Editing a minibinder against a Clostridium esterase

The surface this binder covers on its target, an esterase/lipase from Clostridium, consists of a short N-terminal strand and the helices and loops around it. The 74-residue binder pairs its own first strand with the target's and lays a helix on either side. Nothing here has been measured: every structure and every effect on binding is a computed prediction.

Target sequence: MIGFSAGGYLTAFVGTRFDNGIIEPDSRNAQIMAMLLGEPDFNDPIDQTSSKLNAIILCYAETSPFSKEKLPPDSLLTKDITVDEFIDFTSNHKHVTAKTPPTFLWITATDHWNFQRQNLLFAQALNELNLPFDLHIFSKGPHGLGLGEDEPTVAIWPKLCENWLQGL

Starting binder: GLIIIVDIQYDPDMDPDDYADMLVRALKRILEILRNHADDDVIYVVDFNGEVPEEEVSEAVRKLIRRLRELANQ

Backbone model:
Amino acid sequence: MIGFSAGGYLTAFVGTRFDNGIIEPDSRNAQIMAMLLGEPDFNDPIDQTSSKLNAIILCYAETSPFSKEKLPPDSLLTKDITVDEFIDFTSNHKHVTAKTPPTFLWITATDHWNFQRQNLLFAQALNELNLPFDLHIFSKGPHGLGLGEDEPTVAIWPKLCENWLQGL
Amino acid sequence: GLIIIVDIQYDPDMDPDDYADMLVRALKRILEILRNHADDDVIYVVDFNGEVPEEEVSEAVRKLIRRLRELANQ
Repeated sequence: MIGFSAGGYLTAFVGTRFDNGIIEPDSRNAQIMAMLLGEPDFNDPIDQTSSKLNAIILCYAETSPFSKEKLPPDSLLTKDITVDEFIDFTSNHKHVTAKTPPTFLWITATDHWNFQRQNLLFAQALNELNLPFDLHIFSKGPHGLGLGEDEPTVAIWPKLCENWLQGL
Repeated sequence: GLIIIVDIQYDPDMDPDDYADMLVRALKRILEILRNHADDDVIYVVDFNGEVPEEEVSEAVRKLIRRLRELANQ
């Protein structure tokens, strides 16, 4: 699964939350999921199919959008979820498990939205569990480079990703 | 095998509720693809409006699809 920018957030979300299609039914995480997404039956046998992702590729991705320094907008909060619970639930790096798929990440150090910090947090979580990953932080380039053809130092990323996929 | 490309740009100027609703819709589409098409040898592209036909994708995504198909034939 390959995600760009906000699509990278969804890719990391699926990769960290839907490994083997099972969420613990009575957990606080499952309660928050039901309240925010309106999906009360994560135990549906169809939703439990082992469609494990073989790899995730995160391209200048948002991965953990909120923190103590970047609070969620009040309109996203419900009366039944604390701000700390919402930050934790939306922070994909906090949901990396031993089942998280091999991950390839790339971003620039000059990303205007400062997503490189979030990518470092995600890679750190992968490293703490000895999970396979590549992380590439390029020195130059704006957010949203796609294949990176307009930035000479970034333009190699598709080849780095191809070699990484072949080595899995 | 199944490949899903999620091409959704971060937009901090969008209304937060509209942005969240868009992400939830895209997530639901991704989960539907995974549930119903896990064994398919197909490339899916998901954006703001849901699934995008290959002829309507960006040049960058089209080049990516071509490279992924070449890798699948190795």

Each mutant is compared with the parent, the best design up to that point. Edited residues always belong to the binder.

We begin with I8H and L68E together. I8 forms backbone hydrogen bonds with target A6 and G7 and packs against A6, while L68, in the second helix, rests on target I2. Set against the parent, this mutant is predicted to bind less well. H8 keeps the hydrogen bonds but not the packing, and E68 has no lasting contact. Either loss of nonpolar contact could be responsible.

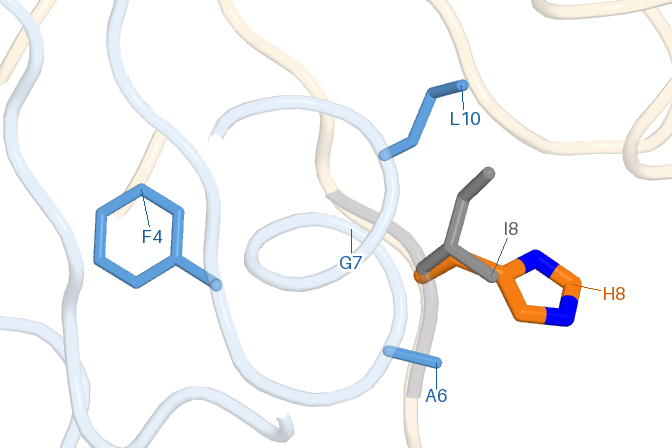
I8H is shown near target F4, A6, G7 and L10, with the old side chain gray, the new one orange and target residues blue. Dashes in these pictures mark polar contacts in a single prediction; some don't hold up in repeat predictions, and the text doesn't count them.

L64Q alters a second-helix leucine that lies against target F4 and L147. With this edit, the binder is expected to underperform the parent. Glutamine reaches the same two residues, so the likely cost is a polar amide in an oily spot.

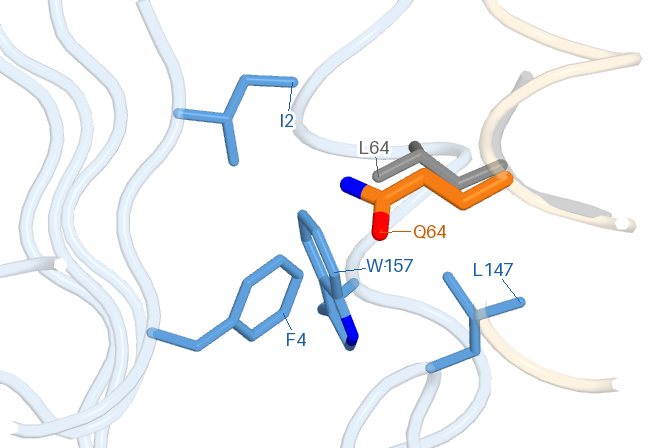
L64Q is shown with target I2, F4, L147 and W157.

G1P replaces the binder's first residue, which has no stable contact with the target. The predicted outcome is a gain over the parent. Proline makes no lasting contact either, so the interface offers no explanation. G1P is carried forward.

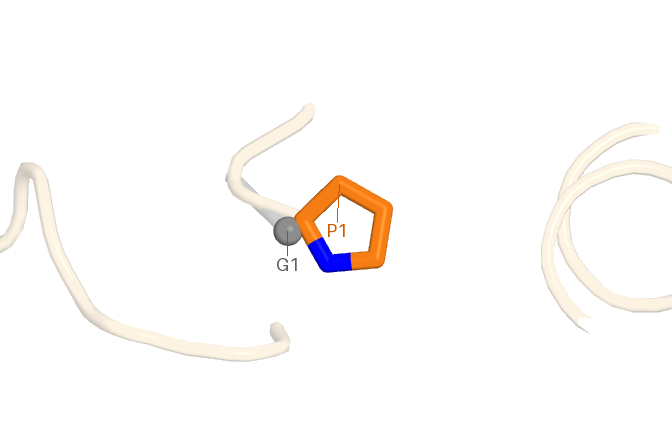
G1P is shown with no target residue close enough to draw.

L34K changes a first-helix leucine that sits against target S51. Applied to the parent, it strongly disfavors binding in the model. Lysine hydrogen-bonds to the backbone of target S50 and K52 and touches S51 and L53, but the binder shifts. Its Y44 now pairs with target I2, displacing its I4 and V6. The new bonds probably cannot repay the disrupted strand pairing.

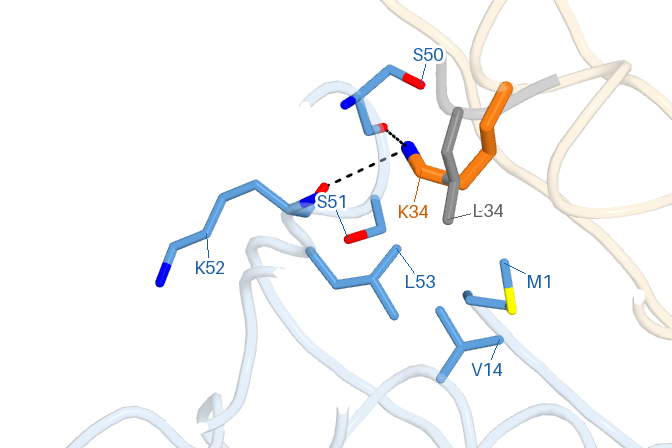
L34K is shown with target M1, V14, S50, S51, K52 and L53.

The next change is Y10W. This loop tyrosine has a backbone hydrogen bond to target S5 and packs against E62, W113 and F115. The computed result is a decline in binding. Tryptophan keeps the S5 bond and both aromatic partners and hydrogen-bonds to E62, but binder L34 and R35 lose their contacts with target S51 and D47. The larger ring may seat the binder less comfortably.

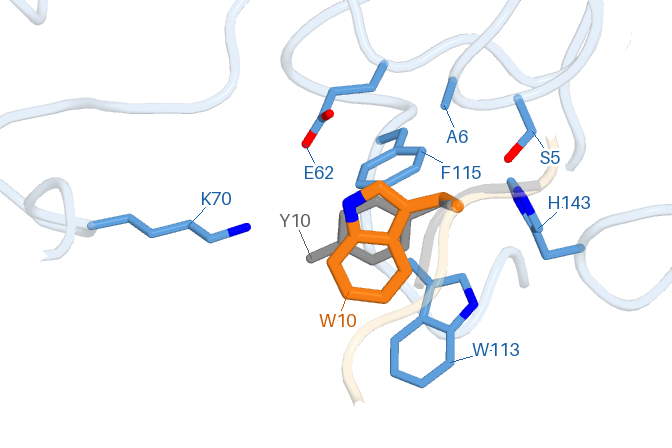
Y10W is shown with target residues including S5, E62, W113 and F115.

I8F and Y10W together alter the isoleucine on target A6 and the tyrosine beside target E62, W113 and F115. Assuming the binder acquires both, the complex is predicted to be less stable. F8 preserves the isoleucine's contacts, while W10 no longer engages E62. Y10W was already unfavorable alone, so this says little about phenylalanine except that it brings no rescue.

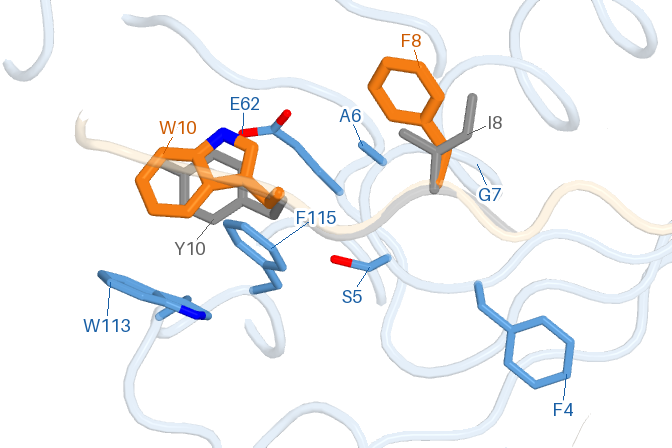
I8F and Y10W are shown with target residues including A6, G7, E62, W113 and F115.

I5T changes a strand residue that leans on target F4. Set against the parent, its predicted binding is far inferior. Threonine loses that contact, the binder moves, and its Y44 again takes over pairing with target I2 as its I4 and V6 let go. Threonine is branched like isoleucine but smaller and polar, which suggests that nonpolar bulk here holds the strand in place.

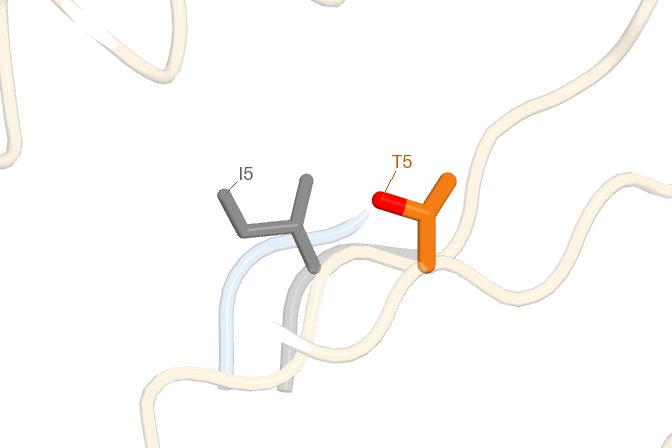
I5T is shown with the old binder laid onto the new pose and no target residue close enough to draw.

L68V and L71V shorten two second-helix leucines. In this parent L68 only grazes target I2, and L71 rests against target E162. With both edits, the binder is expected to track the parent closely. The valines make much the same contacts, so this end of the helix seems to tolerate smaller nonpolar residues. The parent stays.

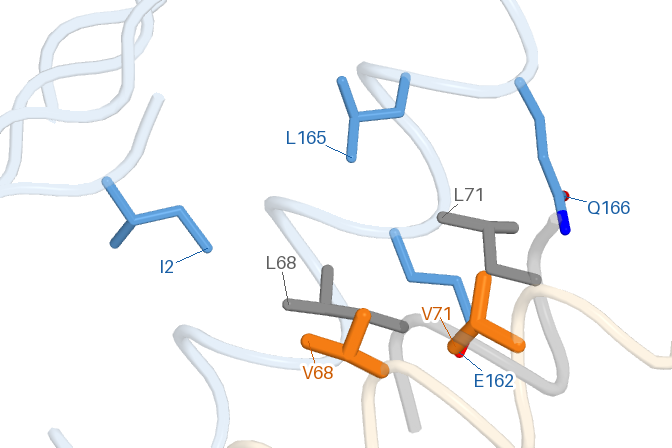
L68V and L71V are shown with target I2, E162, L165 and Q166.

Y19L replaces a first-helix tyrosine that only brushes target A6 and E62. The predicted outcome relative to the parent is a large loss. The mutant has no reliably modelled position on the target. Such light contacts do not explain this, though the ring may support the binder's own structure.

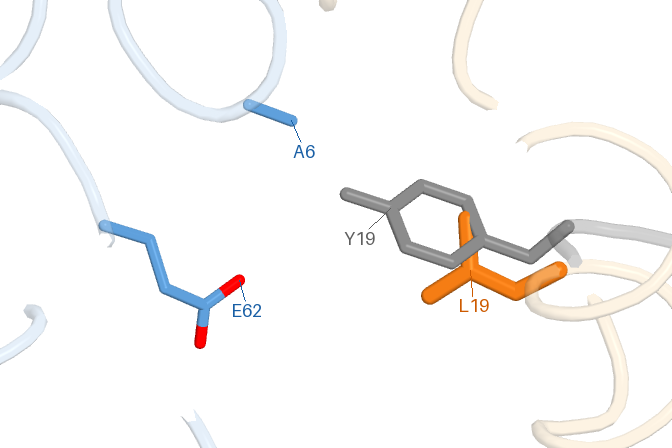
Y19L is shown with target A6 and E62.

I8H now comes alone, replacing the isoleucine that pairs with target A6 and G7. Applied to the parent, it is predicted to disfavor binding heavily. Histidine has no lasting target contact, and binder F48 lies against target A6, G7 and L10 instead. A polar ring appears to suit this site poorly. Why the pairing survived alongside L68E, in the earlier parent, is unclear.

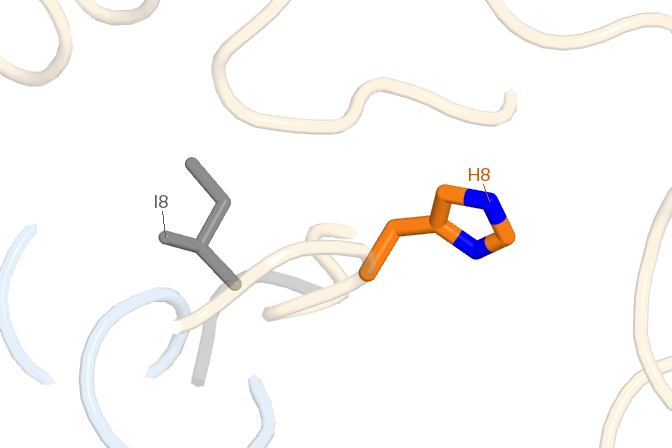
I8H is shown with the old binder laid onto the new pose and no target residue close enough to draw.

Two changes are made next, A26E and A60V. The alanines, one in each helix, lightly touch target L10 and L147, respectively. The computed result is a steep decline in binding, and no dependable placement emerges. A charge near target L10 could be costly, as could a branched valine in a helix, but the effects cannot be separated.

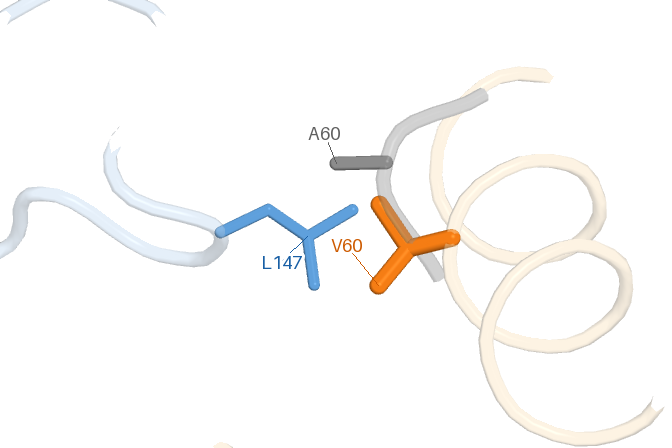
A60V is shown with target L147.

A60G removes the methyl group that skims target L147. Assuming the binder acquires it, the modelled complex is about as stable as before. Glycine remains in marginal contact with L147, suggesting that the methyl contributes little. The parent is kept.

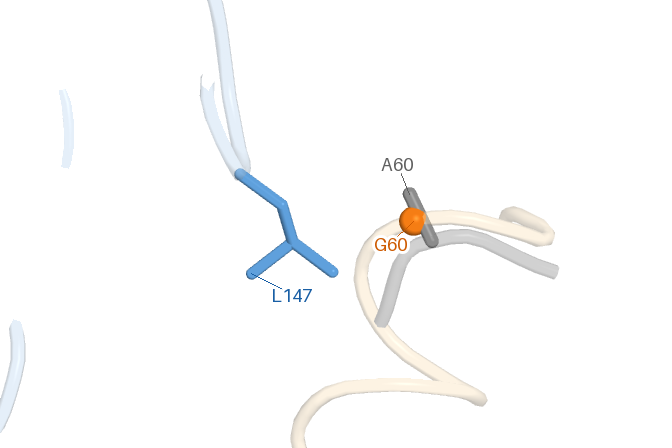
A60G is shown with target L147.

A20F enlarges a first-helix alanine that just reaches target L76. Set against the parent, its predicted binding is superior. The ring nestles among target L36, F66, L77 and F86, and binder D17 gains a hydrogen bond to the backbone of target L76. Filling space that alanine left empty is a plausible reason. A20F joins the parent.

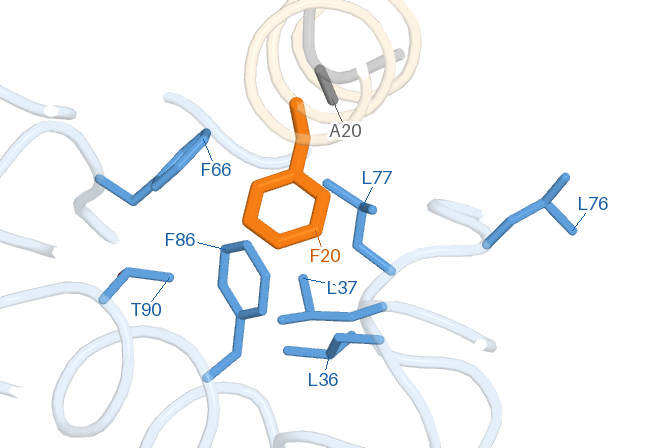
A20F is shown with target residues including L36, F66, L76, L77 and F86.

F20R swaps out that ring, with its contacts to target L36, F66, L77 and F86. With arginine in place, the binder is expected to stay close to the parent. R20 gives up those partners and lies along target L76. The aromatic contacts therefore seem dispensable, and a side chain long enough to reach this patch may be what counts. F20 is retained.

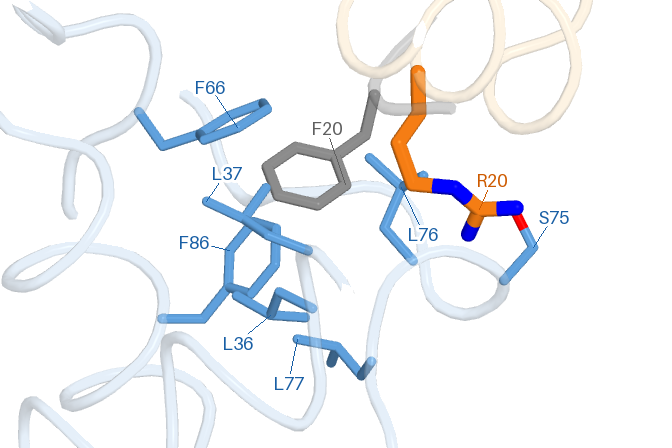
F20R is shown with target residues including L36, F66, L76, L77 and F86.

A60W and A72L enlarge two second-helix alanines, the first grazing target L147 and the second lacking any stable contact. The predicted outcome against the parent is a gain. W60 spreads over target F4, G146 and L147, while L72 stays off the interface. Tryptophan's broad ring is the likelier contributor, though neither edit is tested alone. Both are carried forward.

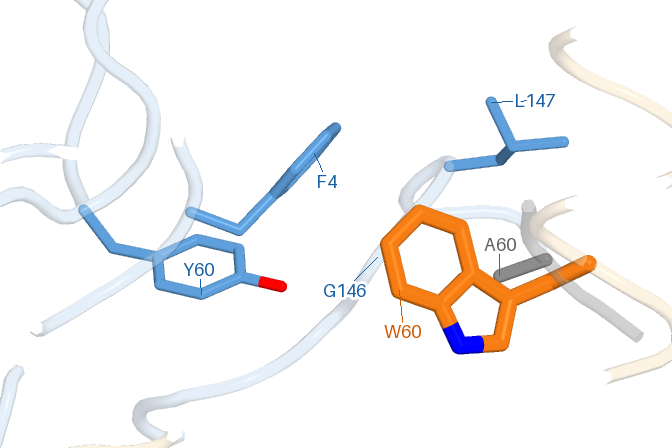
A60W is shown with target F4, Y60, G146 and L147.

I4H and L27K alter a strand residue whose backbone pairs with target I2 and a first-helix leucine lying on target F13 and L37. Applied to the parent, they strongly disfavor binding in the model, leaving no trustworthy arrangement of the complex. Burying a lysine would probably be costly, but the histidine may share the blame.

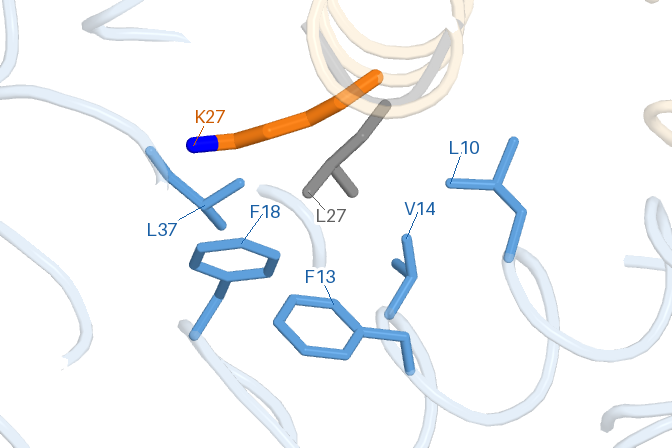
L27K is shown with target L10, F13, V14, F18 and L37.

The best design overall carries G1P, A20F, A60W and A72L. It is predicted to bind far better than the starting binder, with a confidently modelled interface.

Final binder: PLIIIVDIQYDPDMDPDDYFDMLVRALKRILEILRNHADDDVIYVVDFNGEVPEEEVSEWVRKLIRRLRELLNQ

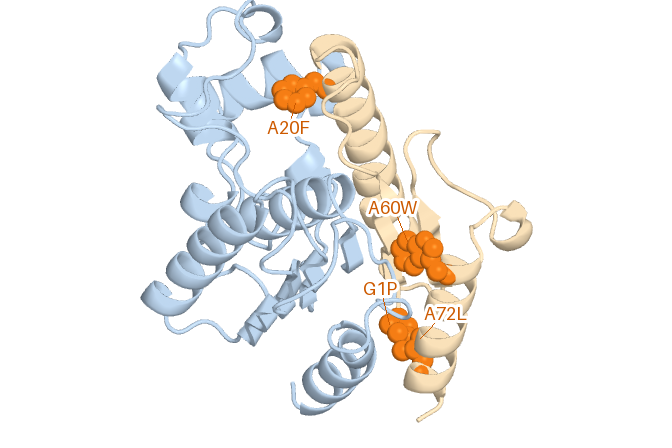
The final complex is shown with the target pale blue, the binder pale orange and the side chains that differ from the start as orange spheres.

For this target, the predictions favor intact backbone pairing of binder I4, V6 and I8 with target I2, F4, A6 and G7, supported by nonpolar side chains at binder positions 5 and 8. They favor keeping binder Y10 against target W113 and F115, Y19 despite its light contacts, and leucines at 34, 64 and probably 27. Larger side chains look useful at position 20, near target L76, and probably at 60, over target F4 and L147. Positions 68 and 71 tolerate valine, and the preference for proline at 1 remains unexplained. The main thing to avoid is a polar or charged replacement at positions 5, 8, 34 or 64, even one that offers new hydrogen bonds.